Scientist: The starting design is a 92-residue minibinder against the FimD/PapC C-terminal domain-containing protein from Escherichia coli.

Target: VNVGNKAIITLIQKNGEPVQFGSVVTLDSENSINSSIVADQGQVYMSGLPEEDTLIAQWGEEASQKCKTNYKLQNKTAKFSELTLQCQ

Starting binder: SRREAFREYKRAFAENVDEDPEYGSPEEASKSFLLISMIVRFGVDVYSDEASKEDFERVYREFKKFYPNVSKKRFARKFKRARKRLRDFFNQ

Computed backbone of the complex, before any changes:
């Protein structure tokens, strides 16, 4: 059973390119084991999301291969949220 | 268009994932989302009852890059189901 909020999130890097396919996305909150893999066009499906948190996308170990973005879910009546976020 | 149809399928997936026991955890739902994206990305035929061996092996090989512990048997079940769900949606 999925508990918490659901979203399809599009992650766009500072340079305007989508976060690359295969990047690992996690939540900054330390008690979450929630992670997902970025699919095409920077899109990732995530569930079990708190109403707001920080996403960390990573495609390597170097600092230049990571980015972060904050999100805040606004539509509590929708079955899921769709967001496009700048990942810096 | 086919891009629009796939965009609509992704929304339908997100709307209905809580009702499907196969997607019962965030990890399983995320695996399924990645898999449907790969099927479309690689142009895998969804209309035939069985995918070609070539398509199956190509997608399995790519999927294992992200989920290396998935067995071929478990992947085969996921792959067949994902193809069927896409086929059913596109045939509506």
């Amino acid at each position: 059973v999925n508990v918490g909020n659901k979203a399809i999130i599009t992650l766009i890097q500072k340079n305007g390119e989508p976060v690359q396919f295969g990047s690992v996305v996690t939540l900054d909150s330390e008690n979450s084991i929630n992670s997902s893999i970025v699919a095409d066009q920077g899109q990732v499906y995530m569930s079990g999301l708190p109403e707001e948190d920080t996403l960390i996308a990573q495609w390597g170990e170097e600092a230049s291969q990571k980015c972060k973005t904050n999100y805040k879910l606004q539509n509590k009546t929708a079955k899921f949220s769709e967001l496009t976020l700048q990942c810096q | 268009s086919r891009r629009e149809a796939f965009r609509e399928y992704k929304r339908a997936f997100a709307e209905n994932v809580d009702e499907d026991p196969e997607y019962g955890s965030p990890e399983e739902a995320s695996k399924s989302f990645l898999l449907i994206s790969m099927i479309v990305r690689f142009g895998v035929d969804v209309y035939s009852d069985e995918a070609s061996k070539e398509d199956f092996e190509r997608v399995y090989r790519e999927f294992k890059k992200f989920y290396p512990n998935v067995s071929k048997k478990r992947f085969a079940r996921k792959f067949k189901r994902a193809r069927k769900r896409l086929r059913d949606f596109f045939n509506q």

How does it sit?

Colleague: Mainly on its first two helices. In helix 1, A14 rests against the target's I8, Y45 and F80, while R11 and D18 form salt bridges with the target's E82 and K6. In helix 2, F33 lies on the target's A39, V44 and Y45, and L34, M38 and R41 gather around its F21, joined by F66 from helix 3. All structures and outcomes here are model predictions, untested by experiment.

Scientist: What does F to K at position 66 do?

Colleague: Predicted affinity is lower. The phenylalanine covers the target's F21, G22 and I37. Lysine hydrogen-bonds to the G22 backbone but leaves both hydrophobic side chains, probably a poor exchange on a greasy patch.

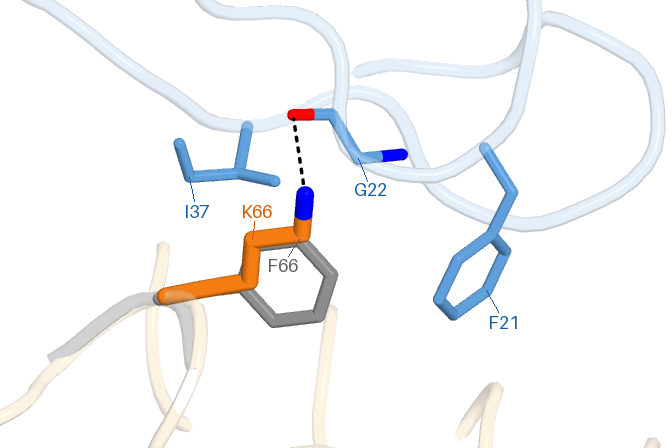
F to K at binder position 66 near target F21, G22 and I37, with the old side chain gray, the new one orange and target residues blue. Here and below, any dashes link polar atoms that lie close in one sampled model; some don't hold up in repeat predictions, and the text doesn't count them.

Scientist: And P to E at position 26, in helix 2?

Colleague: It underperforms in silico. Proline grazes the target's N34 and S47, and glutamate settles against S47. Binder F33 gains the target's I8, but A14 loses both I8 and its backbone hydrogen bond to K6, and R11 stops packing against E82. Proline's rigidity may help position the helices.

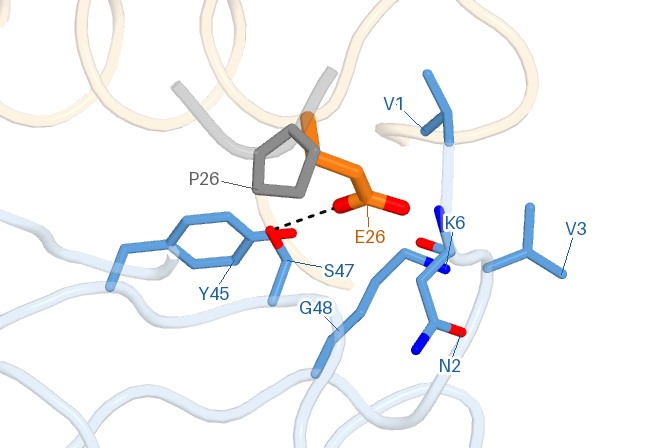
P to E at binder position 26, with target V1, Y45 and S47.

Scientist: Suppose we combine E to F at position 15, S to G at 25 and F to I at 33?

Colleague: That mutant is far less likely to bind, by the model, which finds no reliable placement for it. In the parent sequence, E15 touches the target's K79 and F80, loop residue S25 has no lasting contact, and F33 covers Y45 and its neighbours. Losing that ring could matter, but no mutation is isolated.

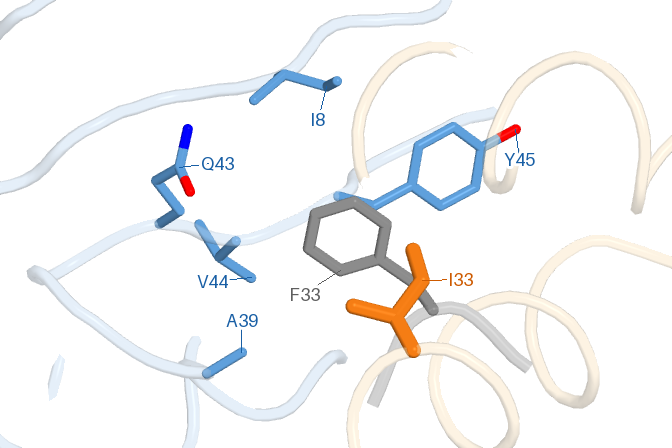
F to I at binder position 33, with target A39, V44 and Y45.

Scientist: What about A to H at position 14, G to H at 24 and F to E at 33?

Colleague: Predicted affinity falls sharply, again without a dependable pose. G24 is a loop residue with no steady target contact, but the other mutations put a bulky ring where alanine fits closely and a charge on a largely hydrophobic surface. Either could be disruptive; their effects can't be separated.

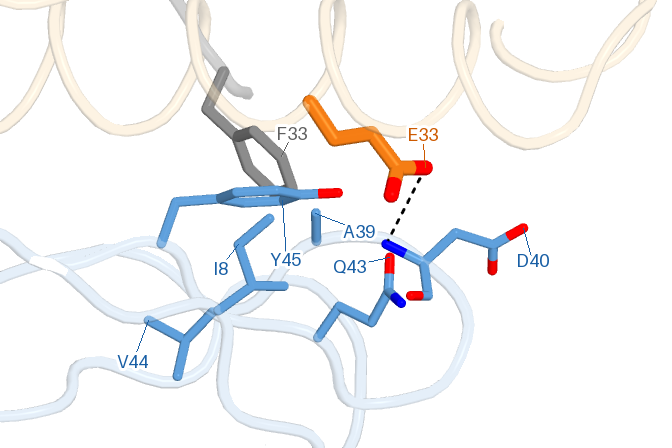
F to E at binder position 33, with target I8, A39 and Y45.

Scientist: How does R to N at position 7 fare?

Colleague: About the same in silico. This helix 1 arginine has no stable partner, and asparagine only brushes the target's Q41 and Q43. Binder K10 adds packing against Q43, to no evident benefit.

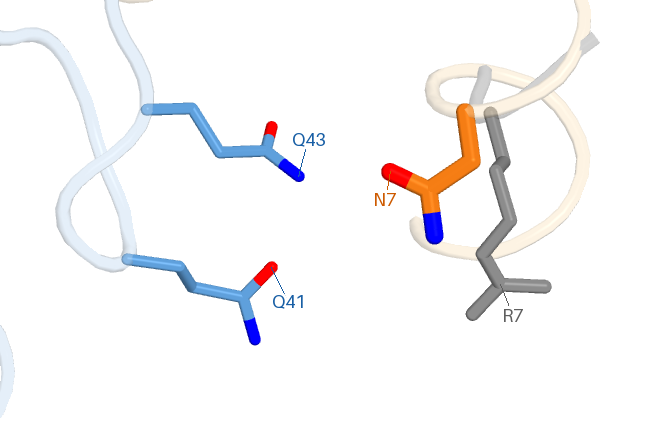
R to N at binder position 7, with target Q41 and Q43.

Scientist: And K to A at position 10?

Colleague: It is predicted to strengthen binding and becomes the parent sequence. Lysine's hydrogen bond to the target's Q43 goes, and alanine scarcely reaches I8 or Q43. However, binder R3 now meets the target's Q41, and F6 meets A39 and Q43. A shorter side chain may let this end of helix 1 settle closer, although binder R11, A14 and R41 give up some contacts.

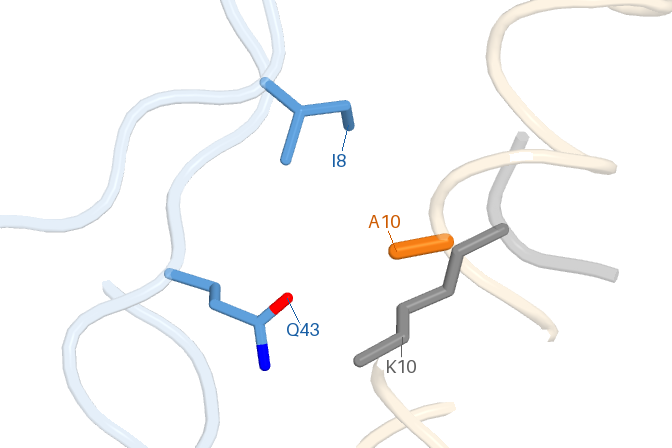
K to A at binder position 10, with target I8 and Q43.

Scientist: What happens with D to S at position 18?

Colleague: Predicted affinity drops. Aspartate hydrogen-bonds to the target's N2 and pairs with its K6, whereas serine hardly touches K6. Binder R11 regains the target's F80, but that apparently can't replace the charge pair and hydrogen bond.

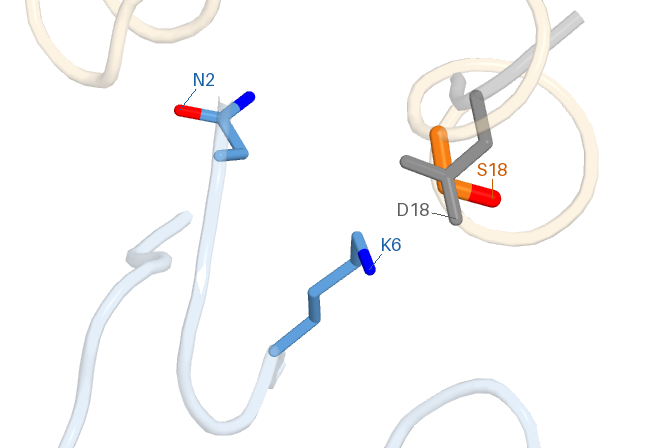
D to S at binder position 18, with target N2 and K6.

Scientist: Does F to S at position 6 change things?

Colleague: Predicted binding holds roughly level. The ring's packing on the target's A39 and Q43 gives way to a backbone hydrogen bond with Q43. Binder R3 loses the target's Q41, and binder S37 its bond to the D40 backbone. The ring seems dispensable, but the parent sequence keeps it.

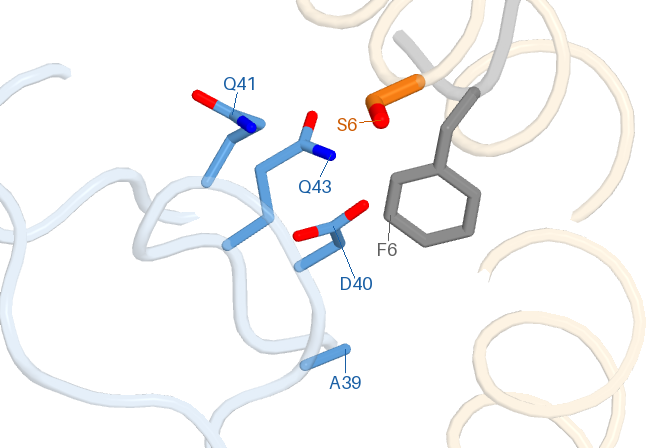
F to S at binder position 6, with target A39 and Q43.

Scientist: And L to I at position 34?

Colleague: The model sees little difference, so leucine stays. Both residues lie against the target's F21 and I37, with isoleucine also reaching A39. Either hydrophobic shape appears to suit this patch.

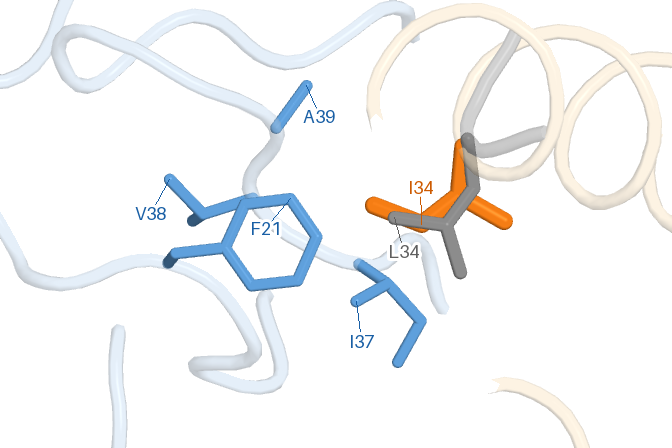
L to I at binder position 34, with target F21, I37 and A39.

Scientist: What about R to Q at position 41?

Colleague: Predicted affinity is essentially unchanged, and arginine is retained. Glutamine still leans on the target's F21 but drops the salt bridge to D40, while binder F33 loses the target's I8. That charge pair seems to contribute little.

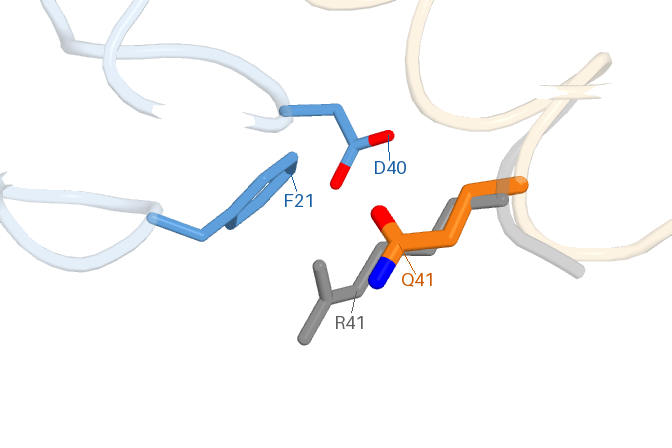
R to Q at binder position 41, with target F21 and D40.

Scientist: Take A to E at position 10, R to W at 11 and E to D at 15 together.

Colleague: This mutant underperforms badly in silico. Glutamate 10, like alanine, only skims the target's I8 and Q43. Tryptophan lies on the target's F80 and E82 but cannot keep arginine's salt bridge, and the shorter aspartate 15 largely withdraws from F80. Binder F6 and F33 lose contacts too. Extra negative charge and a lost ion pair are plausible causes, though the blame can't be divided.

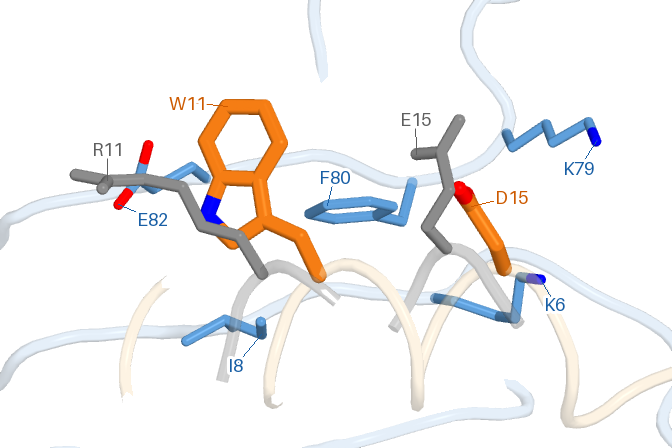
R to W at binder position 11 and E to D at 15, with target K79, F80 and E82.

Scientist: Back at position 18, what does D to A do?

Colleague: It is predicted to weaken binding. Alanine touches the target's K6, but offers neither the salt bridge nor the hydrogen bond to N2. Binder V17 also loses K6, while R11 picks up F80. Together with the serine result, this suggests the carboxylate matters.

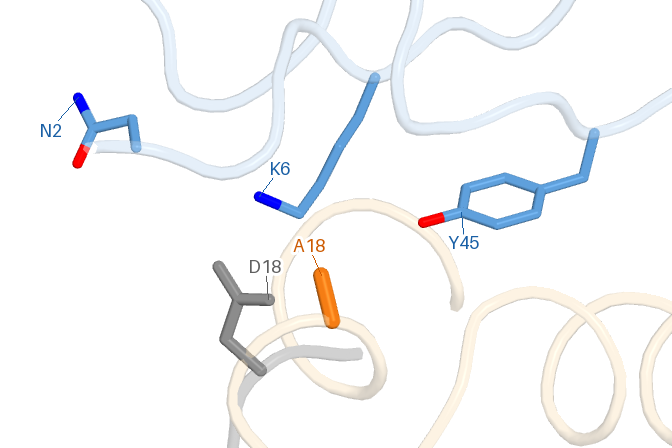
D to A at binder position 18, with target N2 and K6.

Scientist: And R to T at position 7?

Colleague: It performs much like the parent sequence in silico and isn't kept. Arginine now grazes the target's Q41 and Q43. Threonine hydrogen-bonds to Q43, while binder F33 loses the target's I8, so a new bond need not mean a net gain.

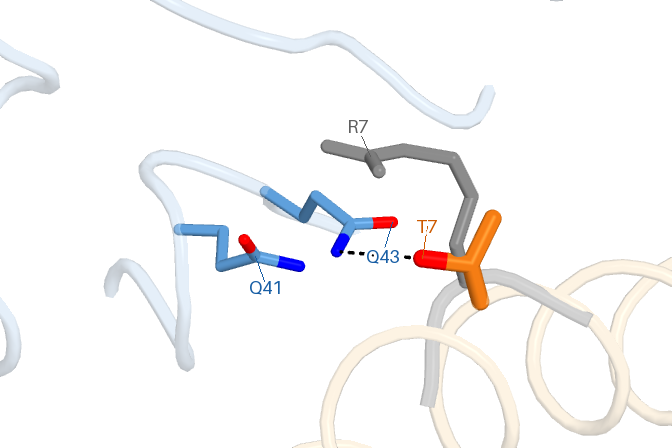
R to T at binder position 7, with target Q41 and Q43.

Scientist: How about S to R at position 30, in helix 2?

Colleague: Predicted affinity is higher, making this the new parent sequence. Serine hydrogen-bonds to the target's S36. Arginine lies along S36 and bonds to the backbone of S35, so its length probably lets it combine packing with a polar contact.

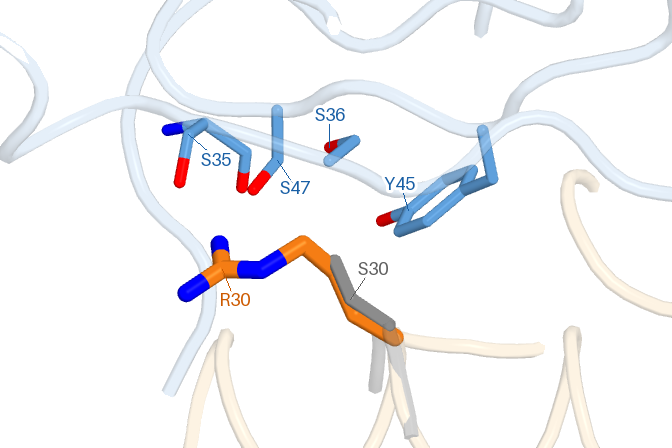
S to R at binder position 30, with target S35 and S36.

Scientist: With that arginine present, what does P to E at position 26 do?

Colleague: The mutant is less likely to bind, by the model. Proline lightly touches the target's V1, N2 and S47. Glutamate packs and hydrogen-bonds with S47, and binder R30 gains the target's Y45 and S47. These added contacts don't explain the decline, which may again reflect proline's hold on the backbone.

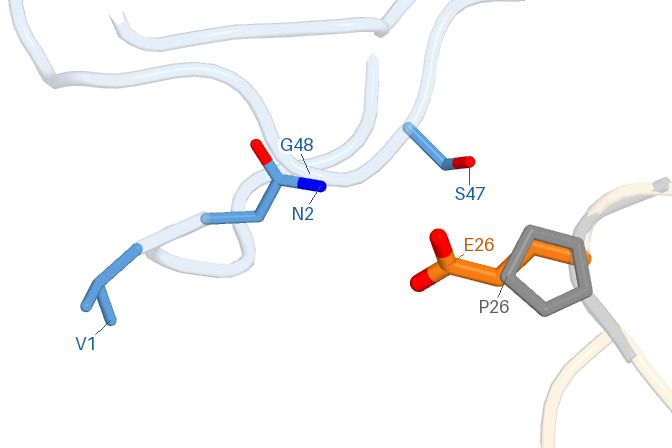
P to E at binder position 26, with target V1, N2 and S47.

Scientist: And E to A at position 4, R to N at 7 and G to S at 24 together?

Colleague: They outperform the parent sequence in silico and are all kept. Position 4 goes from no steady contact to brushing the target's D40, perhaps easing repulsion between acids. Asparagine 7 trades arginine's contact with the target's Q41 for packing and hydrogen bonds with D40 and Q43. Serine 24 loses glycine's backbone bond to the target's V1.

The pose also shifts: binder R3 moves from the target's Q41 to F21 and D40, R11 gains I8 as A10 loses it, and F6 leaves Q43. Asparagine alone made no clear difference earlier, so the credit belongs to the combination.

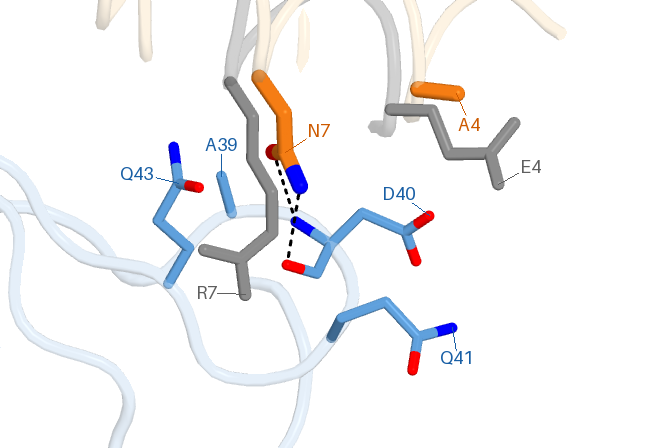
R to N at binder position 7 and E to A at 4, with target D40, Q41 and Q43 and the old binder laid onto the new pose.

Scientist: Which design comes out best overall?

Colleague: That one, with A4, N7, A10, S24 and R30. It far outperforms the start in silico, and its interface is confidently predicted.

Final binder: SRRAAFNEYARAFAENVDEDPEYSSPEEARKSFLLISMIVRFGVDVYSDEASKEDFERVYREFKKFYPNVSKKRFARKFKRARKRLRDFFNQ

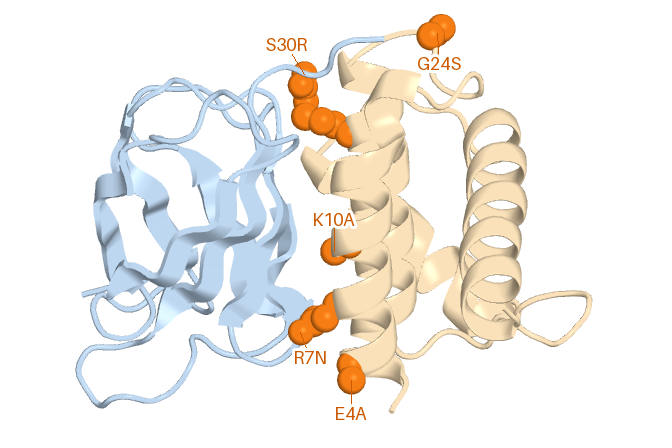
The final complex, with the target pale blue, the binder pale orange and side chains differing from the start as orange spheres.

Scientist: So what does this target want from a binder?

Colleague: The predictions favor an acid at binder position 18 for the target's K6, and hydrophobic cover for the target's Y45 from F13, A14 and F33. Binder L34, M38, V40 and F66 cover the target's region around F21, V24 and I37, with isoleucine also tolerated at 34. Binder R11 and E19 pair with the target's E82 and K79, and E15 lies against F80.

They also favor alanine over lysine at binder position 10, proline at 26 and arginine at 30, although that arginine has no steady contact in the shifted pose. Asparagine 7 suits the target's D40 and Q43 when accompanied by A4 and S24. Binder positions 6 and 41 tolerate smaller polar residues.

The model disfavors lysine at 66, glutamate at 26 and removing the charge at 18. Replacing binder R11, A14, E15 or F33 also looks risky, though that evidence comes only from combined mutations.